# Fitting a nanobody to ClpS

A lone arginine supplied the only charged side chain in the patch of bacterial ClpS (ATP-dependent Clp protease adapter protein) that the starting nanobody covered. Around it lay aromatic rings on helices, flanked by loops. All structures and outcomes described here were computed predictions, with no experimental check.

Target sequence: MHLPPAPRDRYGPGSRTLREAHTVAQPVGPTTTPVRQPGTESEVSPDLPWDVIVWDDPVNLMSYVVFVFKRVFGFPDHLARKLMLEVHEQGRALVASEPREQAERYVHALHGYGLRATMERPS

Starting nanobody: EVQLVESGGGLVQPGGSLTLSCAASGFTFILELMAWYRQAPGKKRELVAFILSNLDPSYMDSVKGRFTISRDNAKNSVYLQMNSLRAEDTAVYYCAAILETEPRLSWGQGTLVTVSS

Predicted structure:
């Protein structure tokens, strides 16, 4: 069981490597634990979060994406710029890992600002 | 409810100039961001320029040096000065804004700009 450490830093080096440069899914303030969802084989770790992904979109400016990241997540400027560059260069970026309801709220907010965003279970 | 009203669109020749205006009204509010988008026939709406409450503007590459966004925070208004207009600038231009207290874009109804000989 890897959930008591809570951060998903044991998964894929790309996602966890960004942990040092920024605290994904950790806006200013305390980190929340994932919501439990019993009833499946994947439930051996019932507190698995949902990953919030922002996708590259040619209709939006890079500086606008930075603005949205700061407003929605409260990121400091350098982290917002780093994630924006990841969206631009990699086509997508992980911007949060949260319990389902909070991840849904982030996706809804990002859609309100006109960004392409989805949520998915961690791989 | 925020209401955004664009004006200043029209027909202009290539190389000409036009100034768009947009006024925000409604309940008392502070606009964190005001923006101009445009949508040409058959194309997706695209962000042309935006300006933050601290008067920090940003532009799409194809309009840099030709378009200038400015805002008057006391009037909750944003302007787009368009110079050296080209046929590809033909579009419906939409004003958009984000209230400090409301985390989403609000939209105007648009004003048509036609650049044609």
């Amino acid at each position: 069981m890897h959930l008591p450490p809570a951060p998903r830093d044991r998964y894929g080096p790309g996602s966890r490597t960004l942990r040092e440069a920024h605290t994904v899914a950790q806006p200013v303030g305390p980190t929340t634990t994932p919501v439990r969802q019993p009833g499946t084989e994947s439930e051996v770790s019932p507190d698995l979060p949902w990953d919030v992904i922002v996708w590259d979109d040619p209709v939006n400016l890079m500086s606008y994406v930075v603005f949205v990241f700061k407003r929605v997540f409260g990121f400091p400027d350098h982290l917002a710029r780093k994630l924006m560059l990841e969206v631009h260069e990699q086509g997508r970026a992980l911007v949060a890992s949260e319990p389902r309801e909070q991840a849904e709220r982030y996706v809804h907010a990002l859609h309100g600002y006109g960004l392409r965003a989805t949520m998915e279970r961690p791989s | 409810e925020v209401q955004l009203v664009e004006s200043g669109g029209g027909l202009v020749q290539p190389g000409g100039s036009l100034t768009l205006s947009c006024a925000a009204s409604g309940f008392t509010f502070i606009l964190e961001l005001m923006a101009w988008y445009r949508q040409a026939p058959g194309k997706k709406r695209e962000l042309v320029a935006f300006i933050l409450s601290n008067l920090d503007p940003s532009y799409m590459d194809s309009v840099k040096g030709r378009f200038t966004i400015s805002r008057d925070n006391a009037k909750n208004s944003v302007y787009l000065q368009m110079n050296s207009l080209r046929a590809e600038d033909t579009a419906v231009y939409y004003c958009a804004a984000i209230l400090e207290t409301e985390p989403r874009l609000s939209w105007g109804q648009g004003t048509l700009v036609t650049v044609s000989s």

Numbering runs sequentially along each chain and follows no antibody scheme. Residues belong to the nanobody unless assigned to ClpS, the target.

In the starting model, that arginine, ClpS Arg71, formed a salt bridge with Glu32 in CDR1, the first of the nanobody's three binding loops. Leu33, with Phe50 and Leu52 of CDR2, covered target Leu61, Ser63, Tyr64 and Phe67. Hydrogen bonds between backbones joined framework Leu47 to target Val59 and CDR3 Leu105 to target Gly112. Each design was built from and compared with the best so far, called the reference.

## Leu99→Arg and Arg104→Phe

In CDR3, Leu99 only grazed ClpS Arg71, while Arg104 rested against target Gly112. With both replaced, predicted binding was weaker.

Arg99 made a backbone hydrogen bond to target Tyr113, and Phe104 lay against target Ala109, Gly112 and Tyr113. However, Glu32 lost its packing against target Phe67 and Arg71, and Glu100 traded its backbone hydrogen bond to that arginine for packing. These losses may have outweighed the gains.

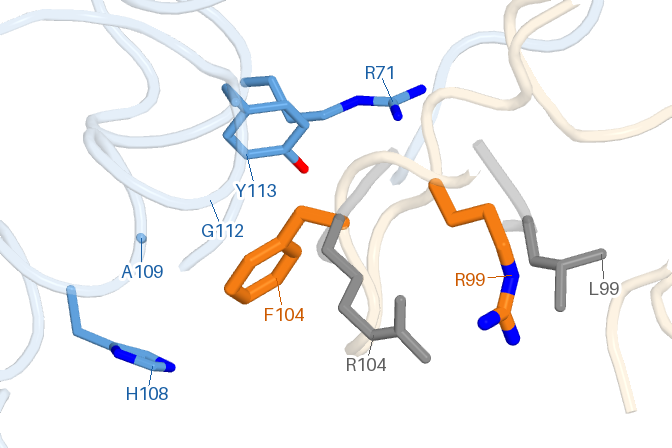
Arg104→Phe and Leu99→Arg near ClpS Arg71, Gly112 and Tyr113, with old side chains in gray overlaid on the new pose, new ones in orange and target residues in blue. Dashes in these pictures mark polar contacts in a single prediction; a bond that most other predictions lack is treated as absent in the text.

## Ile98→Leu, Glu100→Arg and Glu102→Gln

Also in CDR3, Ile98 touched ClpS Tyr113, Glu100 had its backbone bond to target Arg71, and Glu102 had no lasting partner. Predicted binding became much weaker, and the nanobody could not be placed reliably. Removing two acids and adding a positive charge may have suited the target's arginine poorly.

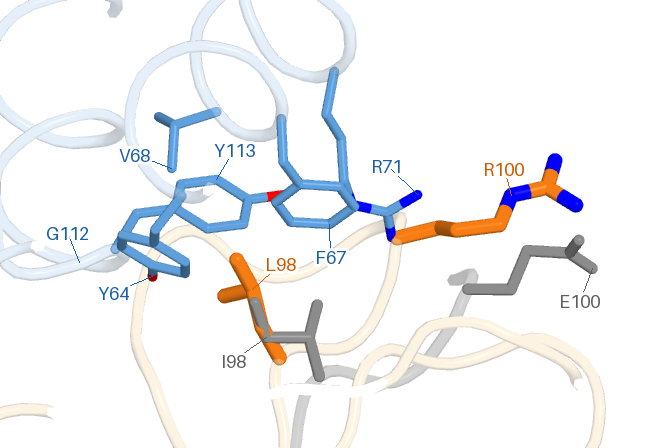
Ile98→Leu and Glu100→Arg, overlaid on the earlier pose near ClpS Phe67, Arg71 and Tyr113.

## Leu52→His, Glu102→Val and Arg104→Trp

Leu52 lay against ClpS Phe67 and Arg104 against target Gly112, while Glu102 was unengaged. This design had far weaker predicted binding and no dependable pose. Histidine may have been too polar for the phenyl ring, or tryptophan too large for its place.

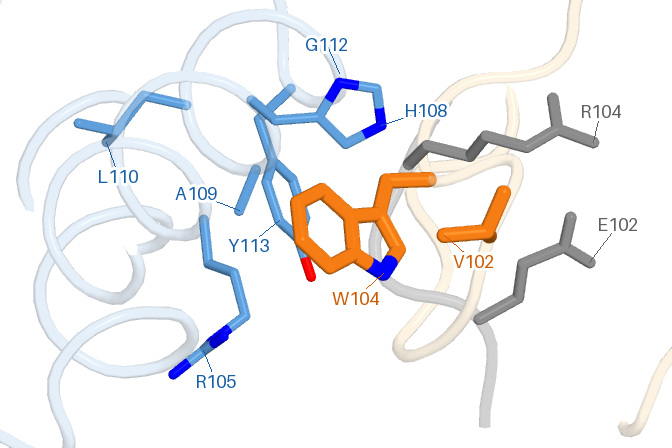
Arg104→Trp and Glu102→Val, overlaid on the earlier pose near ClpS His108, Gly112 and Tyr113.

## Glu32→Asp, Phe50→Ile and Leu105→Phe

Glu32 contacted ClpS Phe67 and Arg71, Phe50 covered target Leu61, Ser63 and Tyr64, and Leu105 met target Gly112 and Tyr113. Binding was predicted to be much weaker. The pose was too uncertain to read, and with all three loops altered, no single replacement could be blamed.

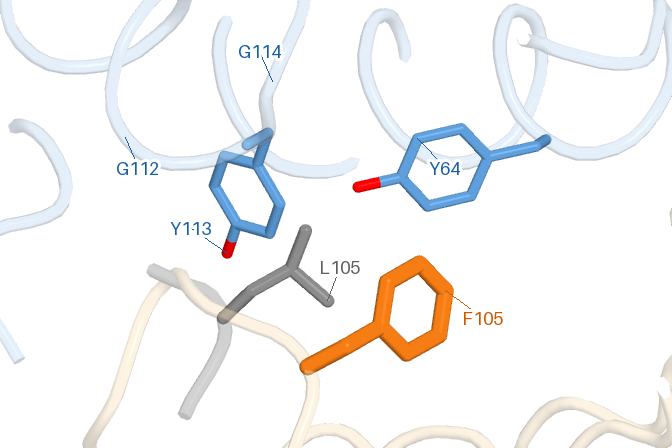
Leu105→Phe beside ClpS Tyr64, Gly112 and Tyr113.

## Phe50→Asp, Ser58→Lys and Tyr59→Arg

In CDR2, Phe50 sat against ClpS Leu61, Ser63 and Tyr64, Ser58 hydrogen-bonded to that serine, and Tyr59 brushed that leucine. The result was far weaker predicted binding, without a settled pose. Burying charges is costly because they must shed water, which plausibly mattered on this largely nonpolar surface.

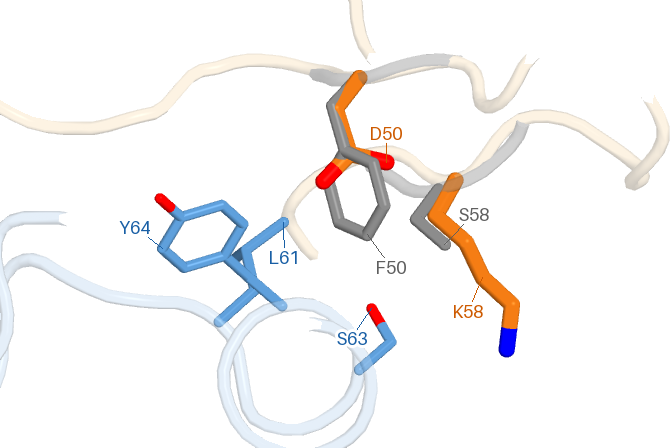
Phe50→Asp and Ser58→Lys, overlaid on the earlier pose near ClpS Leu61, Ser63 and Tyr64.

## Leu33→Phe and Glu100→Trp

Leu33 nestled against ClpS Tyr64 and Phe67, and Glu100 made a backbone bond to target Arg71. Predicted binding was much weaker with the two aromatic replacements, and no reliable complex emerged. Although aromatic rings often pair well, these may have lacked room.

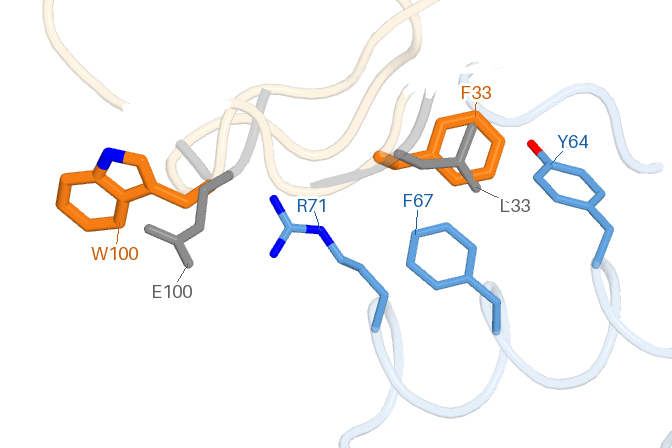
Leu33→Phe and Glu100→Trp beside ClpS Tyr64, Phe67 and Arg71.

## Glu32→Asp, Glu102→Ile and Arg104→Gly

Glu32 touched ClpS Phe67 and paired with target Arg71, Glu102 lacked a steady contact, and Arg104 leaned on target Gly112. Predicted binding was much stronger, and this design replaced the starting nanobody as the reference.

Asp32 kept the salt bridge and the contact with target Phe67, Ile102 grazed target Arg71 and Tyr113, and Gly104 made a backbone hydrogen bond to that tyrosine. Framework Glu46 gained contact with target Val59, while Pro103 lost its packing against target Tyr113. Glycine permits backbone angles that other residues resist, so it may have let CDR3 settle better, though its contribution was not isolated.

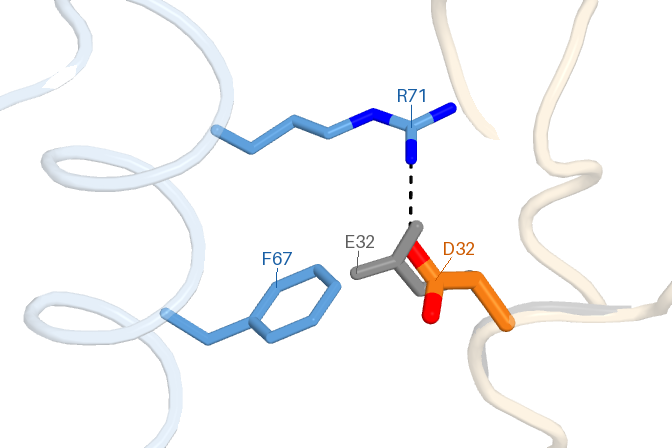
Glu32→Asp beside ClpS Phe67 and Arg71.

## Asp32→Glu, Leu52→Tyr and Ser58→Asn

In the new reference, Asp32 paired with ClpS Arg71 and shared target Phe67 with Leu52, while Ser58 bonded to target Ser63. These replacements left predicted binding far weaker and the placement uncertain. Each enlarged a side chain, so crowding was possible, although Glu32 had fitted in the starting model.

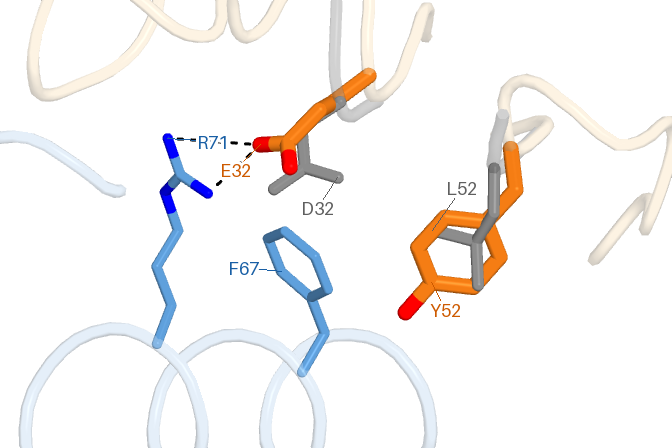
Asp32→Glu and Leu52→Tyr beside ClpS Phe67 and Arg71.

## Leu33→Ile and Ile98→Arg

Both Leu33 and Ile98 now touched ClpS Tyr64 and Phe67, with Ile98 also reaching target Tyr113. Much weaker predicted binding followed, with no trustworthy pose. A long, charged side chain among three rings was the likelier cause, though altered branching at position 33 could have contributed.

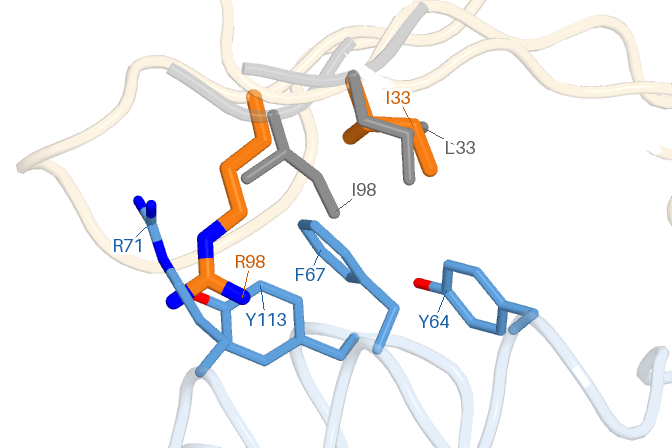
Ile98→Arg and Leu33→Ile, overlaid on the earlier pose near ClpS Tyr64, Phe67 and Tyr113.

## Tyr59→Ala and Gly104→Tyr

Tyr59 skimmed ClpS Leu61, and Gly104 held its backbone bond to target Tyr113. Predicted binding was far weaker, and the arrangement of the chains was unresolved. Phenylalanine, tryptophan and tyrosine at position 104 had now all appeared in poorer designs, suggesting that rings suited it badly, though none was tested alone.

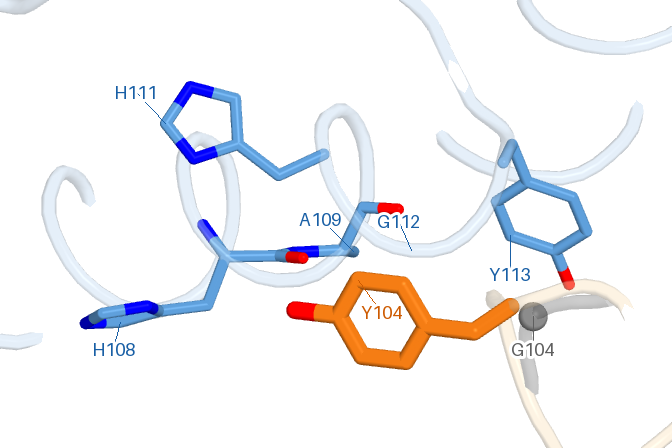
Gly104→Tyr, overlaid on the earlier pose near ClpS His108, Gly112 and Tyr113.

## Phe50→Val, Leu52→Phe and Leu99→Asn

Phe50 covered ClpS Leu61, Ser63 and Tyr64, Leu52 met target Phe67, and Leu99 had a backbone bond to target Arg71. This combination made predicted binding much weaker.

The nanobody shifted. Phe52 lay against target Ser63 and Phe67, but Val50 only brushed target Leu61 and Ser63, and Asn99 had no stable partner. Ile98 lost its packing and Gly104 its bond with target Tyr113, and Glu100 lost its bond to target Arg71. Redistributing bulk in CDR2 may have tilted CDR3 away.

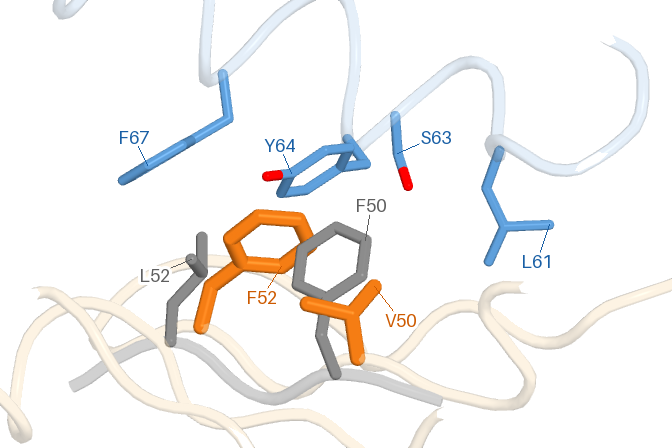
Phe50→Val and Leu52→Phe beside ClpS Leu61, Ser63, Tyr64 and Phe67.

## Leu33→Thr, Tyr59→Pro and Leu105→Gly

Leu33 contacted ClpS Tyr64 and Phe67, Tyr59 grazed target Leu61, and Leu105 bonded to target Gly112 while resting on target Tyr113. The prediction was for far weaker binding, with no clear pose. Losing both leucines probably removed useful nonpolar surface, and proline may have distorted the backbone.

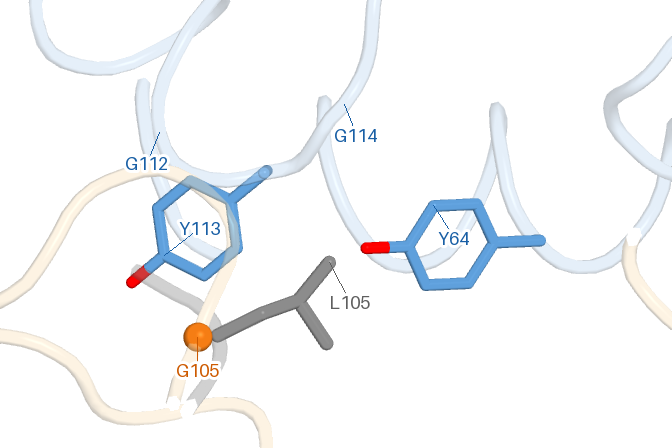
Leu105→Gly, overlaid on the earlier pose near ClpS Tyr64, Gly112 and Tyr113.

## Ser58→Ala, Ile98→Phe and Leu99→Tyr

Ser58 bonded to ClpS Ser63, Ile98 sat among the target's three rings, and Leu99 made a backbone bond to target Arg71. Predicted binding came out much weaker, and no contacts could be assigned with confidence. Alanine lacked serine's hydroxyl, and the two new rings may have crowded CDR3.

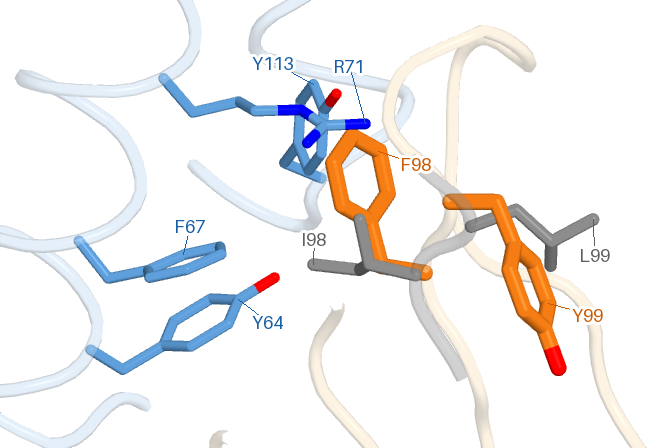
Ile98→Phe and Leu99→Tyr, overlaid on the earlier pose near ClpS Tyr64, Phe67, Arg71 and Tyr113.

## Phe50→Tyr, Tyr59→Leu and Ile98→Asn

Phe50 and, faintly, Tyr59 touched ClpS Leu61, while Ile98 met target Tyr64, Phe67 and Tyr113. Relative to the reference, predicted binding was far weaker, with an unreliable pose. The added hydroxyl and amide may have lacked hydrogen-bond partners where nonpolar groups had fitted.

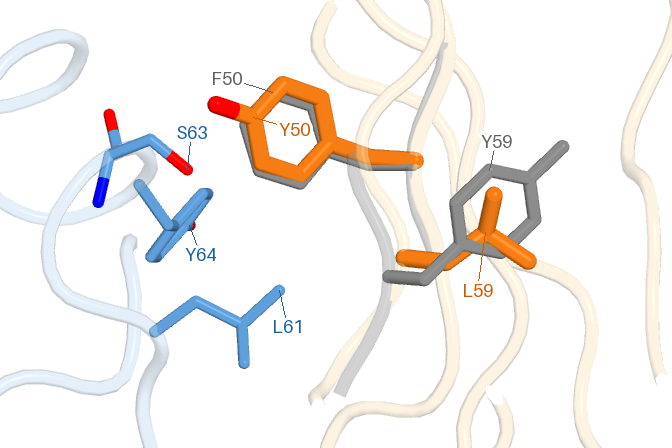
Phe50→Tyr and Tyr59→Leu, overlaid on the earlier pose near ClpS Leu61, Ser63 and Tyr64.

## Tyr59→Asn, Leu99→Trp and Leu105→Val

Tyr59 lightly touched ClpS Leu61, and Leu99 and Leu105 made backbone bonds to target Arg71 and Gly112, respectively. The design showed much weaker predicted binding and could not be positioned with certainty. Backbone bonds depend on how side chains seat a loop, which bulky tryptophan or shorter valine might have disturbed.

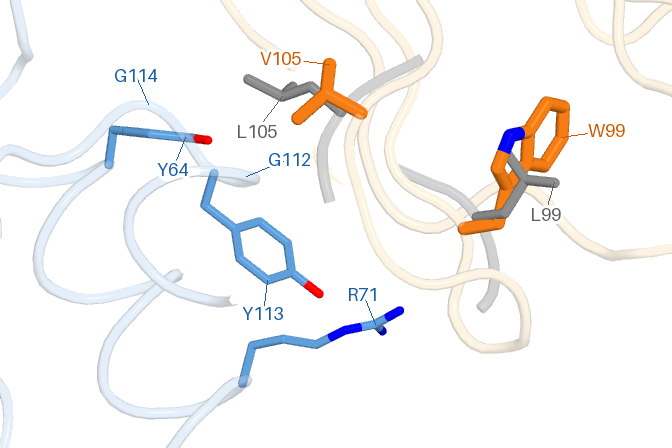
Leu105→Val and Leu99→Trp, overlaid on the earlier pose near ClpS Arg71, Gly112 and Tyr113.

## Phe29→Gly and Asn54→Ser

Neither Phe29 in CDR1 nor Asn54 in CDR2 had a persistent contact with ClpS. Predicted binding was stronger, and both replacements entered the reference. Gly29 and Ser54 made no steady contact either, so the contacts did not explain the gain.

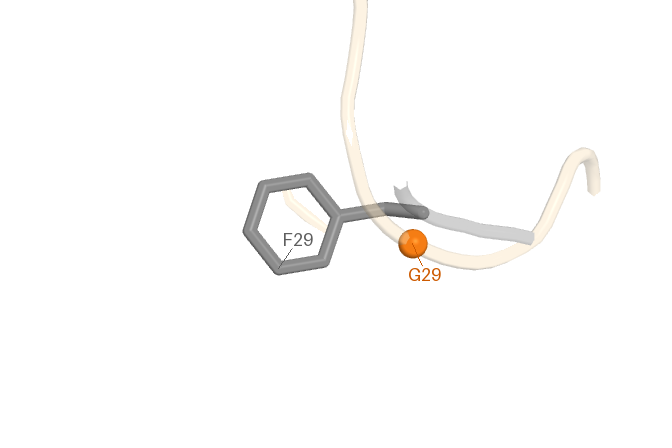
Phe29→Gly, with the old nanobody overlaid on the new pose and no ClpS residue near enough to draw.

## Leu31→Ile, Ser58→Asp and Thr101→Asn

Leu31 in CDR1 had no regular partner, Ser58 bonded to ClpS Ser63, and Thr101 in CDR3 grazed target Arg71. The three together gave stronger predicted binding and were carried forward.

Asp58 kept the hydrogen bond and added packing against target Leu61, while Ile31 remained unengaged and Asn101 still only brushed the arginine. A carboxylate accepts hydrogen bonds well from a hydroxyl, making Asp58 a plausible but unproven source of the gain.

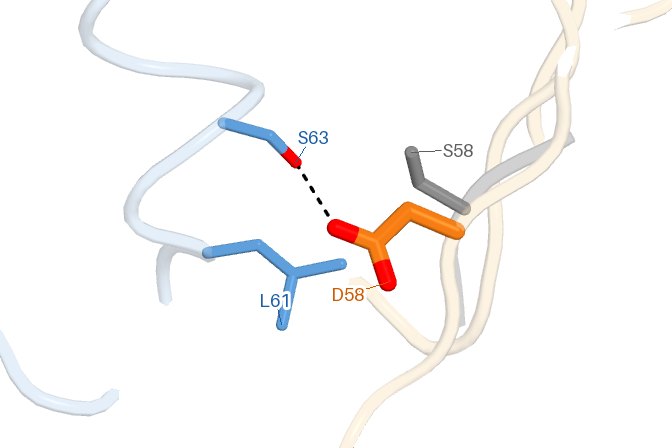
Ser58→Asp beside ClpS Leu61 and Ser63.

## Phe50→His and Glu100→Tyr

Phe50 still covered ClpS Leu61, Ser63 and Tyr64, whereas Glu100 by now scarcely reached target Arg71. Predicted binding was weaker, so the reference stood.

His50 hydrogen-bonded to target Ser63 and stayed against target Tyr64, but no longer covered target Leu61. Tyr100 made a backbone bond to target Arg71. The new bonds apparently did not make up for the lost nonpolar packing.

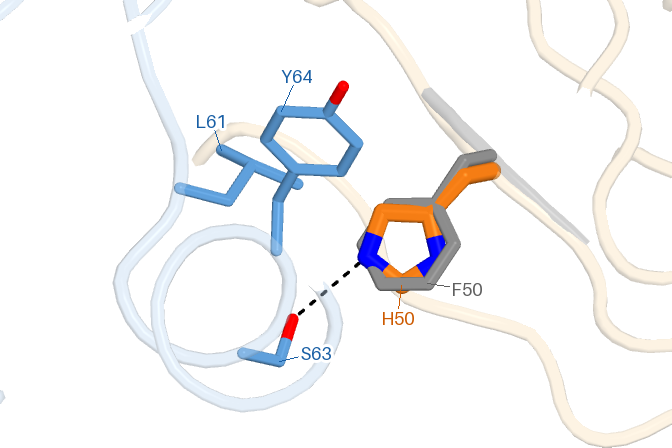
Phe50→His beside ClpS Leu61, Ser63 and Tyr64.

## The resulting nanobody

The best design combined Phe29→Gly, Leu31→Ile, Glu32→Asp, Asn54→Ser, Ser58→Asp, Thr101→Asn, Glu102→Ile and Arg104→Gly. Its predicted binding was much stronger than the starting nanobody's, and its interface was modelled with confidence.

Final sequence: EVQLVESGGGLVQPGGSLTLSCAASGFTGIIDLMAWYRQAPGKKRELVAFILSSLDPDYMDSVKGRFTISRDNAKNSVYLQMNSLRAEDTAVYYCAAILENIPGLSWGQGTLVTVSS

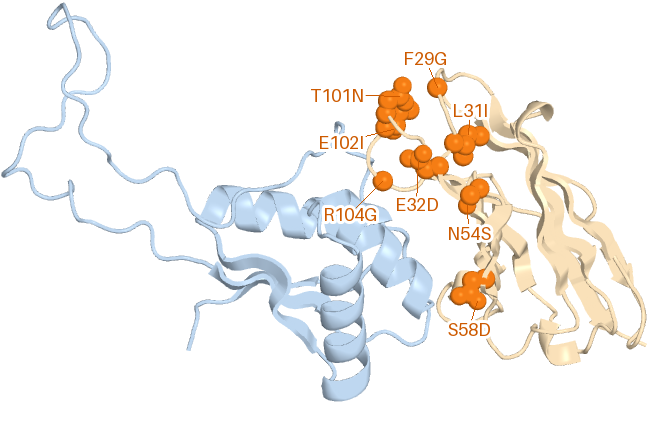
The whole final complex, with ClpS in pale blue, the nanobody in pale orange and side chains that differ from the start as orange spheres.

## What ClpS asked of a binder

The predictions favored a nonpolar center. Medium-sized aliphatic side chains, Leu33, Leu52, Ile98 and Leu105, covered the rings of target Tyr64, Phe67 and Tyr113, while Phe50 spanned target Leu61, Ser63 and Tyr64. At the edges, the best model paired short acids with polar partners: Asp32 with target Arg71 and Asp58 with target Ser63. Backbone hydrogen bonds tied Leu47, Leu99, Gly104 and Leu105 to target Val59, Arg71, Tyr113 and Gly112, respectively.

The predictions disfavored designs that put charge or polarity into the center, resized or reshaped its side chains, or placed a ring at position 104. Because replacements always came in groups, these preferences remained inferences. Every design with stronger predicted binding left the nonpolar center intact and changed the residues around it.